Interviewer: The starting design is an 87-residue minibinder against a putative lipoprotein from Teredinibacter turnerae.

Target: MLRRFTLLSLLLALTACGGTEAVFAPQTGFVSIFRLQNNANYTVEVQYRPYSALSSEMIVQQIAAGDEREFFRALKVSADIEQASTPESTFQRLVFIALDGNASYPAIDKLKDSVWAREEDDPVVNYTLSLTDTDFVFATAATPFDEAPDELLLSVR

Starting binder: MSPEDEEAFLFYKSIFQKASRKGLSDEELKKKLKKAAEKDPLAFARFLLVLLRNPDIIVAQDDFEILLEVLQESPESQEQFRKLKNQ

Backbone model:
């Protein structure tokens, strides 16, 4: 509760100082929000490694059956919402795993931008992936990884 | 990008990478960032400008929000940041 009021006071005070710019604005650039709509009957584990300038570690999060949940927010300073980060530009690695004690399904790779529903709500872009049981049942075995991305994660350009 | 900007960027990047590997909470990460910013406000200001001036850089929004909180709590870093922006 106090943190909500403190953050609001911070933003207002920084805005009022003058000469402060995008760093102190409530919205600094465009935020891409990545959401899973888990319409499967399984808990789905998302495993991802973002192209974040600050961290290269694999992140693991579980999303219960029937839930919709955002799992990552990427900020990118850009002049145009069309340049907001996309699934392909945000994630070096992104896989989804059904957690079912009686069945073993292959991990699903949904990295392509075209399989996500994109919805703009300036200055936010929502990317929603919907998964059902059939996505896991009919998934093909993942192809072997092409593994050179660690150097790319460390390159800021 | 100056050698000083690159040095500042790599220093703070290493704080975030170590925090991730150790599983530090946001509160613990914030404490480490505050301590570093208090010790060298100019370096913290340089790091923030690298993030803001490079439009191809992607950051987790939660990480950026922690950095803004640290900046608010460091008057010396705010002063250095203003000076650097005016260059």
């Amino acid at each position: 509760m106090l943190r909500r009021f403190t953050l609001l006071s911070l933003l207002l005070a920084l805005t009022a100082c003058g000469g402060t710019e995008a760093v102190f604005a409530p919205q600094t650039g465009f935020v891409s929000i990545f959401r899973l709509q888990n319409n499967a009957n399984y808990t789905v584990e998302v495993q991802y490694r973002p192209y974040s300038a600050l961290s290269s570690e694999m992140i693991v999060q579980q999303i219960a059956a029937g839930d919709e949940r955002e799992f990552f927010r990427a900020l990118k300073v850009s002049a145009d919402i069309e340049q907001a980060s996309t699934p392909e530009s945000t994630f070096q690695r992104l896989v989804f795993i059904a957690l079912d004690g009686n069945a073993s399904y292959p991990a699903i790779d949904k990295l392509k931008d075209s399989v996500w529903a994109r919805e703009e709500d300036d200055p936010v872009v929502n990317y929603t992936l919907s998964l059902t049981d059939t996505d896991f049942v009919f998934a093909t075995a993942a192809t072997p990884f092409d593994e050179a991305p660690d150097e790319l994660l460390l390159s800021v350009r | 990008m100056s050698p000083e900007d690159e040095e500042a960027f790599l220093f703070y990047k290493s704080i975030f990478q170590k925090a991730s590997r150790k599983g530090l909470s946001d509160e613990e990460l914030k404490k480490k960032l505050k301590k570093a910013a208090e010790k060298d406000p100019l370096a913290f200001a340089r790091f923030l400008l690298v993030l803001l001036r490079n439009p191809d850089i992607i950051v987790a929004q939660d990480d950026f929000e922690i950095l803004l909180e640290v900046l608010q709590e460091s008057p010396e870093s705010q002063e250095q940041f203003r000076k650097l922006k005016n260059q």

How does it sit?

Designer: All structures and outcomes here are computed, not measured. The binder's I58, V59 and Q61, running from a loop into helix 4, form backbone hydrogen bonds with target A53, L75 and R73. Its F16 and F47 help enclose target L54, its R21 forms a salt bridge with target E57, and its L52, L71 and F81 cover target V23 and F24. Each mutant builds on the best design so far, the reference, and is compared with it.

Interviewer: What does K85Y do in helix 5?

Designer: The lysine only grazes target G19 and T20. This mutant comes out ahead in the prediction and becomes the reference. The binder shifts, Y85 meets target T15, and binder D62 gains a salt bridge with target R4. The ring probably offers a firmer packing surface than flexible lysine.

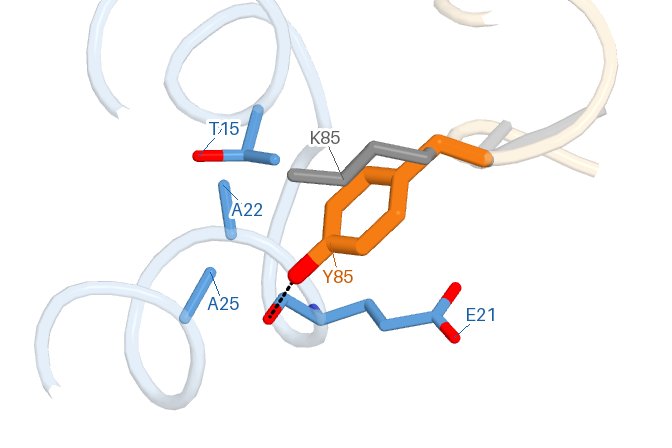
K85Y near target T15, E21 and A22, with the old binder overlaid on the new pose, the old side chain gray, the new orange and target residues blue. Here and below, any dashes link polar atoms that lie close in one sampled model; only those that persist from model to model count as bonds in the text.

Interviewer: And I58V with L71Y?

Designer: I58 bonds to target A53 through its backbone, and L71 in helix 4 now rests on target L14. The pair underperforms in silico. V58 keeps the bond, but Y71 turns to target F24, and the shifted binder loses contacts with target R3, L7 and L11. Leaving that helical region may be the cost.

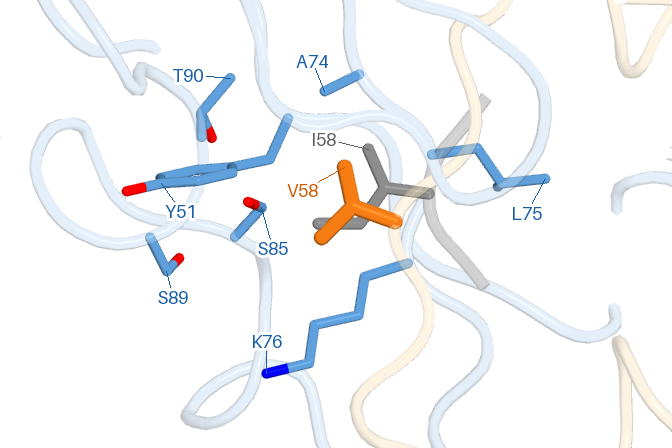
I58V near target Y51, A74, L75 and K76.

Interviewer: What about L52R with I57F?

Designer: L52 in helix 3 lies against target L11, while I57 in the loop skims target A53, L75 and K76. Together the swaps are predicted to stabilize the complex greatly, and both carry forward. In a shifted pose, R52 hydrogen-bonds to the backbone of target V23 and V77, its own backbone engages target S78 and A79, and F57 covers target A53. Long, hydrogen-donating arginine plausibly ties two target loops together, though neither swap is isolated.

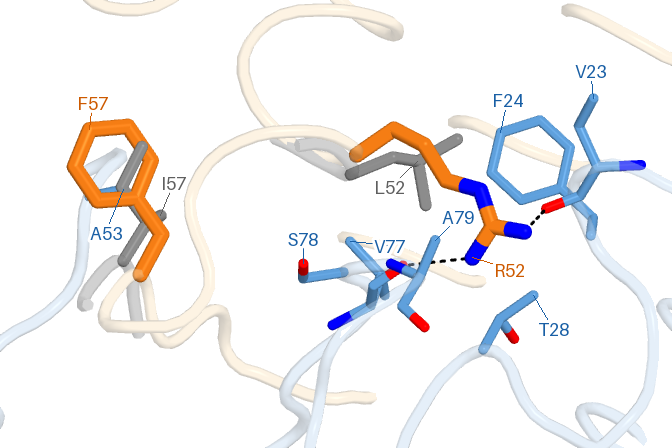
L52R and I57F near target V23, A53, V77 and A79, with the old binder overlaid on the new pose.

Interviewer: How do Q17V and F57E fare?

Designer: Q17 in helix 1 brushes target L54 and S55, and F57 sits on target A53. The mutant falls far behind in the prediction, with no reliable placement on the target. A carboxylate may suit that nonpolar contact poorly, but Q17V could contribute.

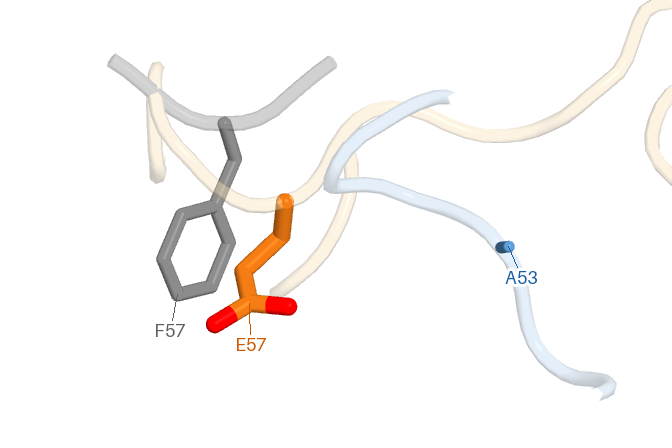
F57E beside target A53.

Interviewer: And P55Y with Y85I?

Designer: P55 in the loop lightly contacts target K76, S78 and D80, while Y85 now leans on target V23. This mutant underperforms badly in silico, and its docking is uncertain. Proline's rigidity may shape the loop, or the ring at 85 may matter.

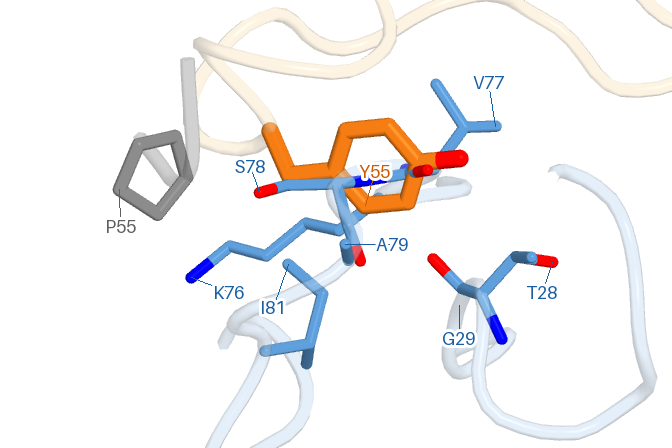
P55Y near target K76, V77 and S78, with the mutant overlaid on the earlier pose.

Interviewer: What happens with K13I and D62L?

Designer: K13 in helix 1 lies along target L54, and D62 in helix 4 pairs with target R4. The swaps are predicted to destabilize the complex severely. No dependable pose emerges, so new contacts cannot show which lost charge matters.

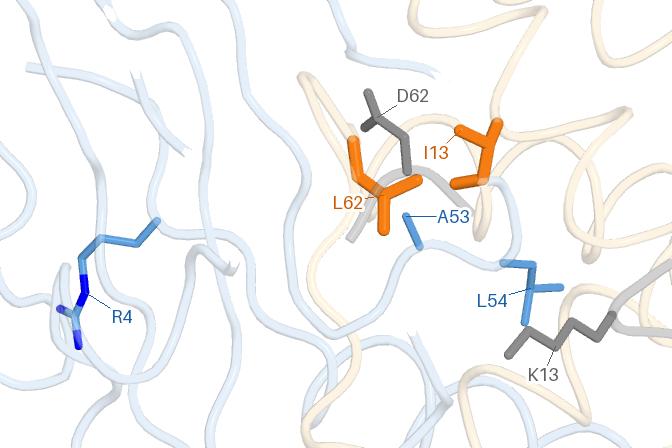
D62L and K13I with target R4, A53 and L54.

Interviewer: And D62L alone?

Designer: It replaces the same aspartate facing target R4, and it too comes out far behind in the prediction, without a settled pose. This swap therefore suffices, leaving the effect of K13I unknown. Leucine presumably cannot satisfy the positive charge nearby.

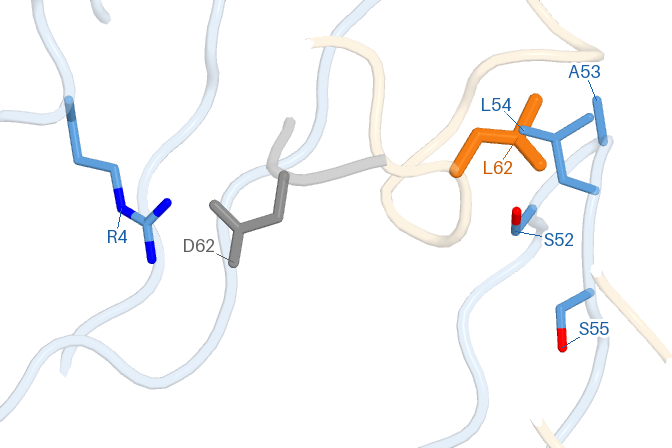
D62L with target R4 and S52 to S55, with the mutant overlaid on the earlier pose.

Interviewer: What of L51I with L68Q?

Designer: L51 in helix 3 grazes target A53, L54, V77 and S78, while L68 in helix 4 nestles among target L7, L10 and L11. In silico, the pair underperforms by a wide margin. I51 contacts target V77, and Q68 moves to target F24. A polar amide is probably a poor partner for those leucines, although branched isoleucine could also strain helix 3.

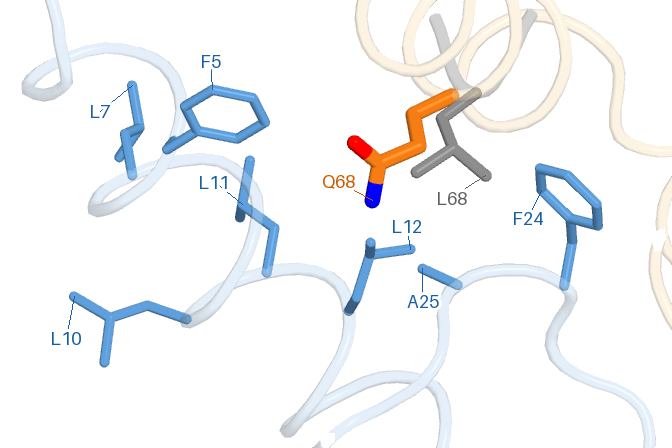
L68Q with target L7, L10, L11 and F24.

Interviewer: How about L33V with F47L?

Designer: L33 in helix 2 has no consistent target contact, and F47 in helix 3 presses on target L54. The mutant outperforms the reference in silico and takes its place. V33 stays off the interface and L47 hardly reaches target L54, but binder Q17 and R21 gain packing against target S55 and E57. Smaller side chains may let helix 1 settle closer, and either swap could be responsible.

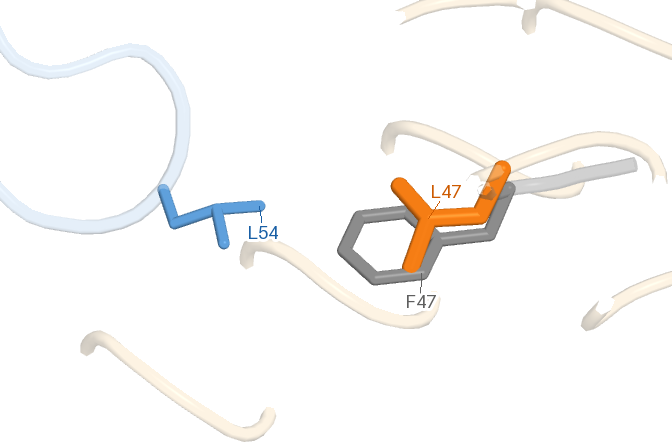
F47L beside target L54.

Interviewer: What do F57L and Y85N do?

Designer: The two rings rest on target A53 and V23, respectively. Replacing them is predicted to destabilize the complex strongly. L57 still reaches target A53, but N85 disengages, the binder shifts, and its R52 loses the bond to target V23. Asparagine seems too short and polar to cover that valine, though F57L may share the blame.

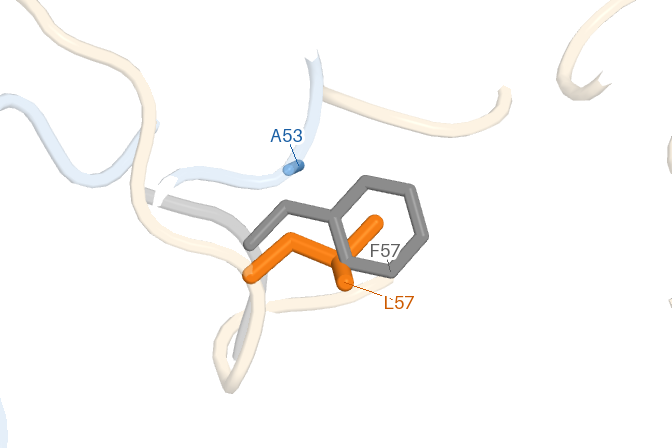
F57L beside target A53.

Interviewer: And L48V with F64Y?

Designer: L48 in helix 3 just reaches target F24, while F64 in helix 4 sits among target F24, L75 and V77. The prediction puts this mutant behind. Neither new residue holds on to target F24, though Y64 keeps the other two partners. The hydroxyl may be unwelcome in this greasy patch, or valine too short.

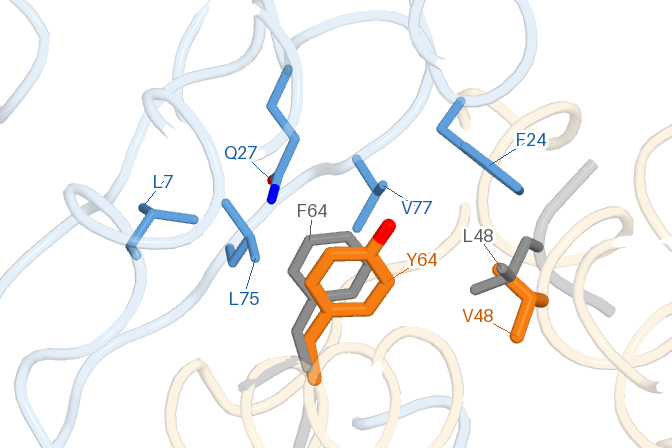
F64Y and L48V near target F24, L75 and V77.

Interviewer: What does V59L do by itself?

Designer: V59 pairs its backbone with target L75. The mutant underperforms heavily in silico. L59 keeps that bond and adds packing on target L54 and L75, yet binder R52 loses its backbone bond to target A79, and helix 1 loses contacts with target A53 and S55. The extra bulk may wedge neighbouring parts of the interface apart.

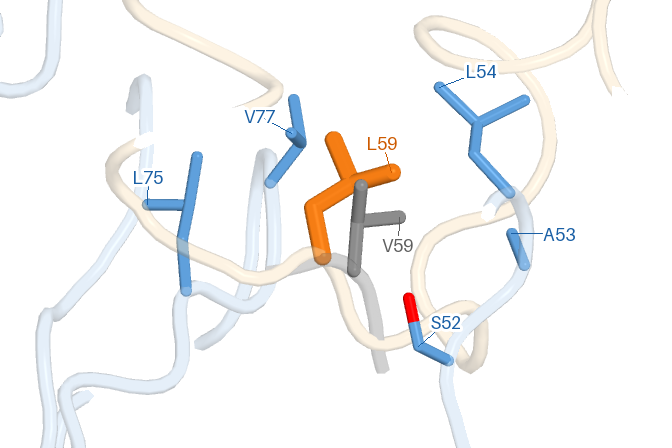
V59L near target A53, L54, L75 and V77.

Interviewer: And F57L with E65M?

Designer: F57 covers target A53, while E65 in helix 4 touches target L7 and forms a salt bridge with target R3. This pair comes out behind in the prediction. L57 retains its partner and M65 lies against target R4 and L7, but the salt bridge goes, and binder R52 lets go of target A79. Either the missing charge or the missing ring could explain it.

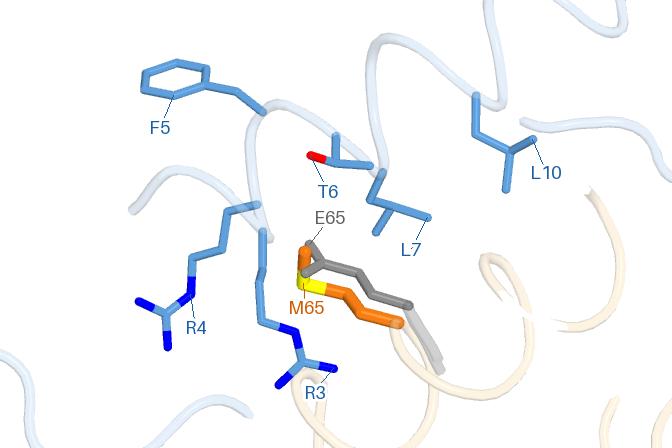
E65M near target R3, R4 and L7.

Interviewer: How do V59F and I66Y compare?

Designer: V59 makes its backbone bond to target L75, and I66 in helix 4 scarcely meets target R3. The swaps are predicted to destabilize the complex sharply, leaving no trustworthy pose. Crowding at 59 would agree with V59L, although I66Y has no separate test.

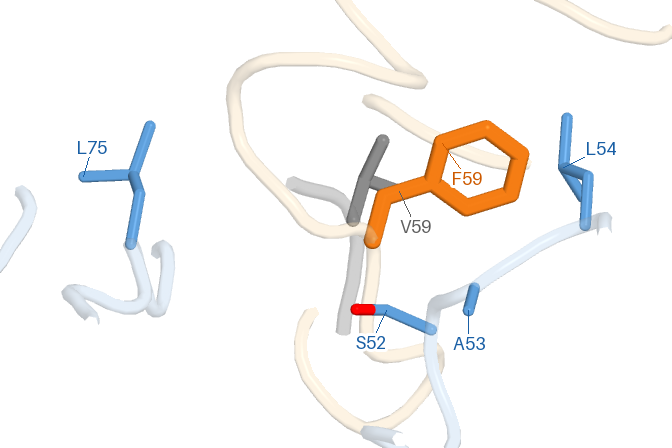
V59F near target S52, A53, L54 and L75.

Interviewer: What about R52V with Q61E?

Designer: R52 links target V23 and F24 with S78 and A79. Q61 hydrogen-bonds to target R73 and touches target L7 and L75. The mutant underperforms in silico. E61 gains salt bridges with target R4 and R73, while V52 rests on target F24 and V77 but lacks the bonds to target V23 and A79. The new charge pairs apparently do not repay what is lost.

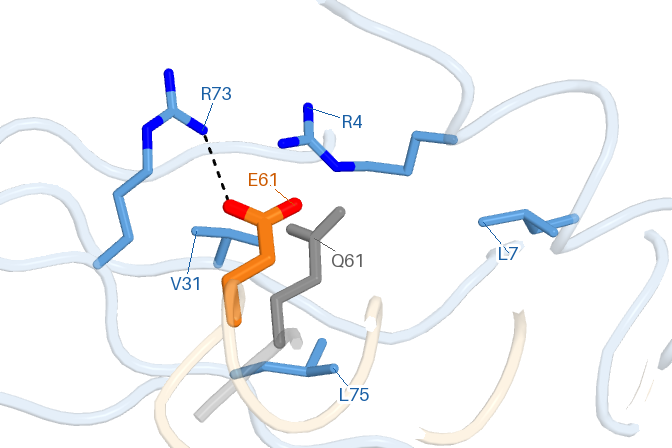
Q61E near target R4, V31 and R73.

Interviewer: And D26G with L68Y?

Designer: D26 in helix 2 pairs with target R3, and L68 now contacts target L10, L11 and L14. In the prediction, the mutant comes out behind. G26 makes no lasting contact, and Y68 moves to target F24, A25 and P26. Like glutamine, tyrosine may fit the leucines poorly, but the lost salt bridge could also count.

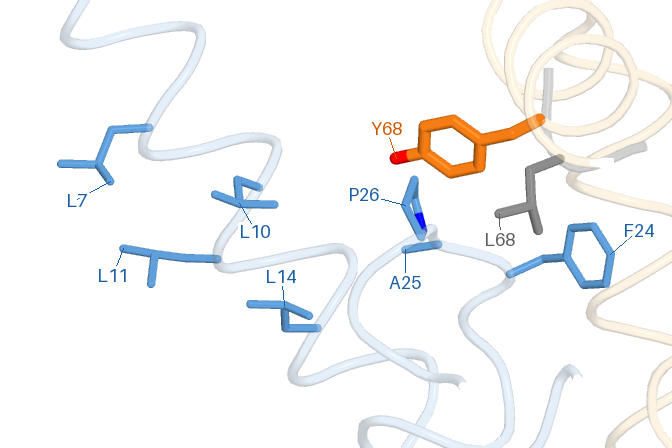
L68Y with target L10, L11, L14 and F24 to P26.

Interviewer: What happens with K13W and Q78L?

Designer: K13 lies across target A53 and L54, and Q78 in helix 5 brushes target C17. The pair underperforms greatly in silico and finds no convincing placement. Tryptophan might crowd the target loop, but there are no contacts to confirm that.

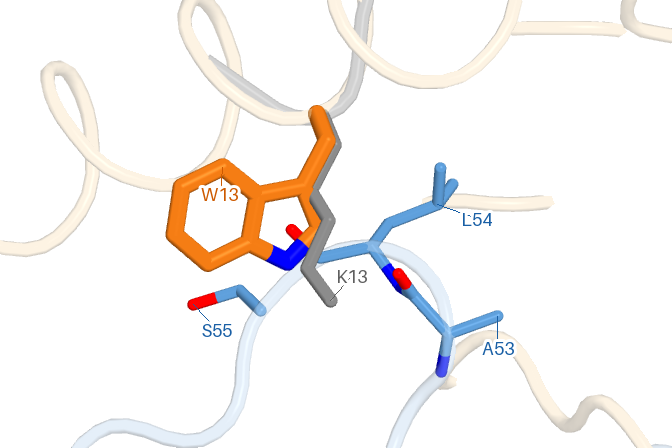
K13W near target A53, L54 and S55, with the mutant overlaid on the earlier pose.

Interviewer: Which design ranks highest overall?

Designer: The one carrying L33V, F47L, L52R, I57F and K85Y. It comes out far ahead of the start in the prediction, with a confidently modelled interface.

Its sequence: MSPEDEEAFLFYKSIFQKASRKGLSDEELKKKVKKAAEKDPLAFARLLLVLRRNPDFIVAQDDFEILLEVLQESPESQEQFRKLYNQ

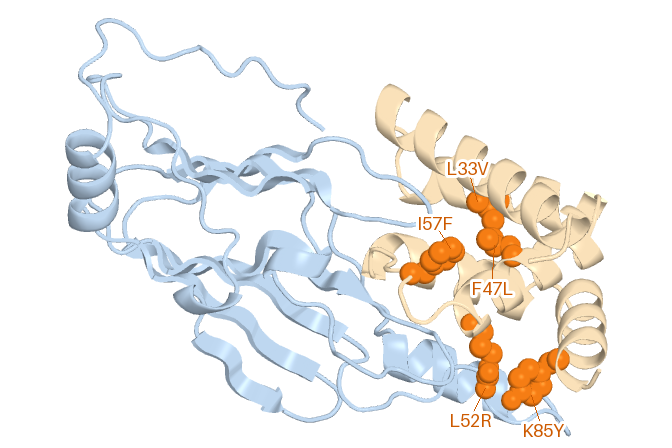
The whole final complex, target pale blue and binder pale orange, with side chains that differ from the start as orange spheres.

Interviewer: So what does this target want from a binder?

Designer: The predictions favor backbone pairing from binder 58, 59 and 61 to target A53, L75 and R73, with helix 1 lying along target A53 to E57. Single swaps give the clearest preferences: compact valine at 59, aspartate at 62 near target R3 and R4, and tyrosine over lysine at 85, which ends up on target V23.

Paired swaps suggest, less firmly, arginine at binder 52 to join the target loops, phenylalanine at 57 and 64 for nonpolar patches, leucine at 68 against the target's leucine-rich helix, and acids at 26 and 65 facing target R3. The predictions argue against enlarging 59, removing those acids, or adding polar groups at 57, 64 and 68, even where a swap brings new contacts of its own.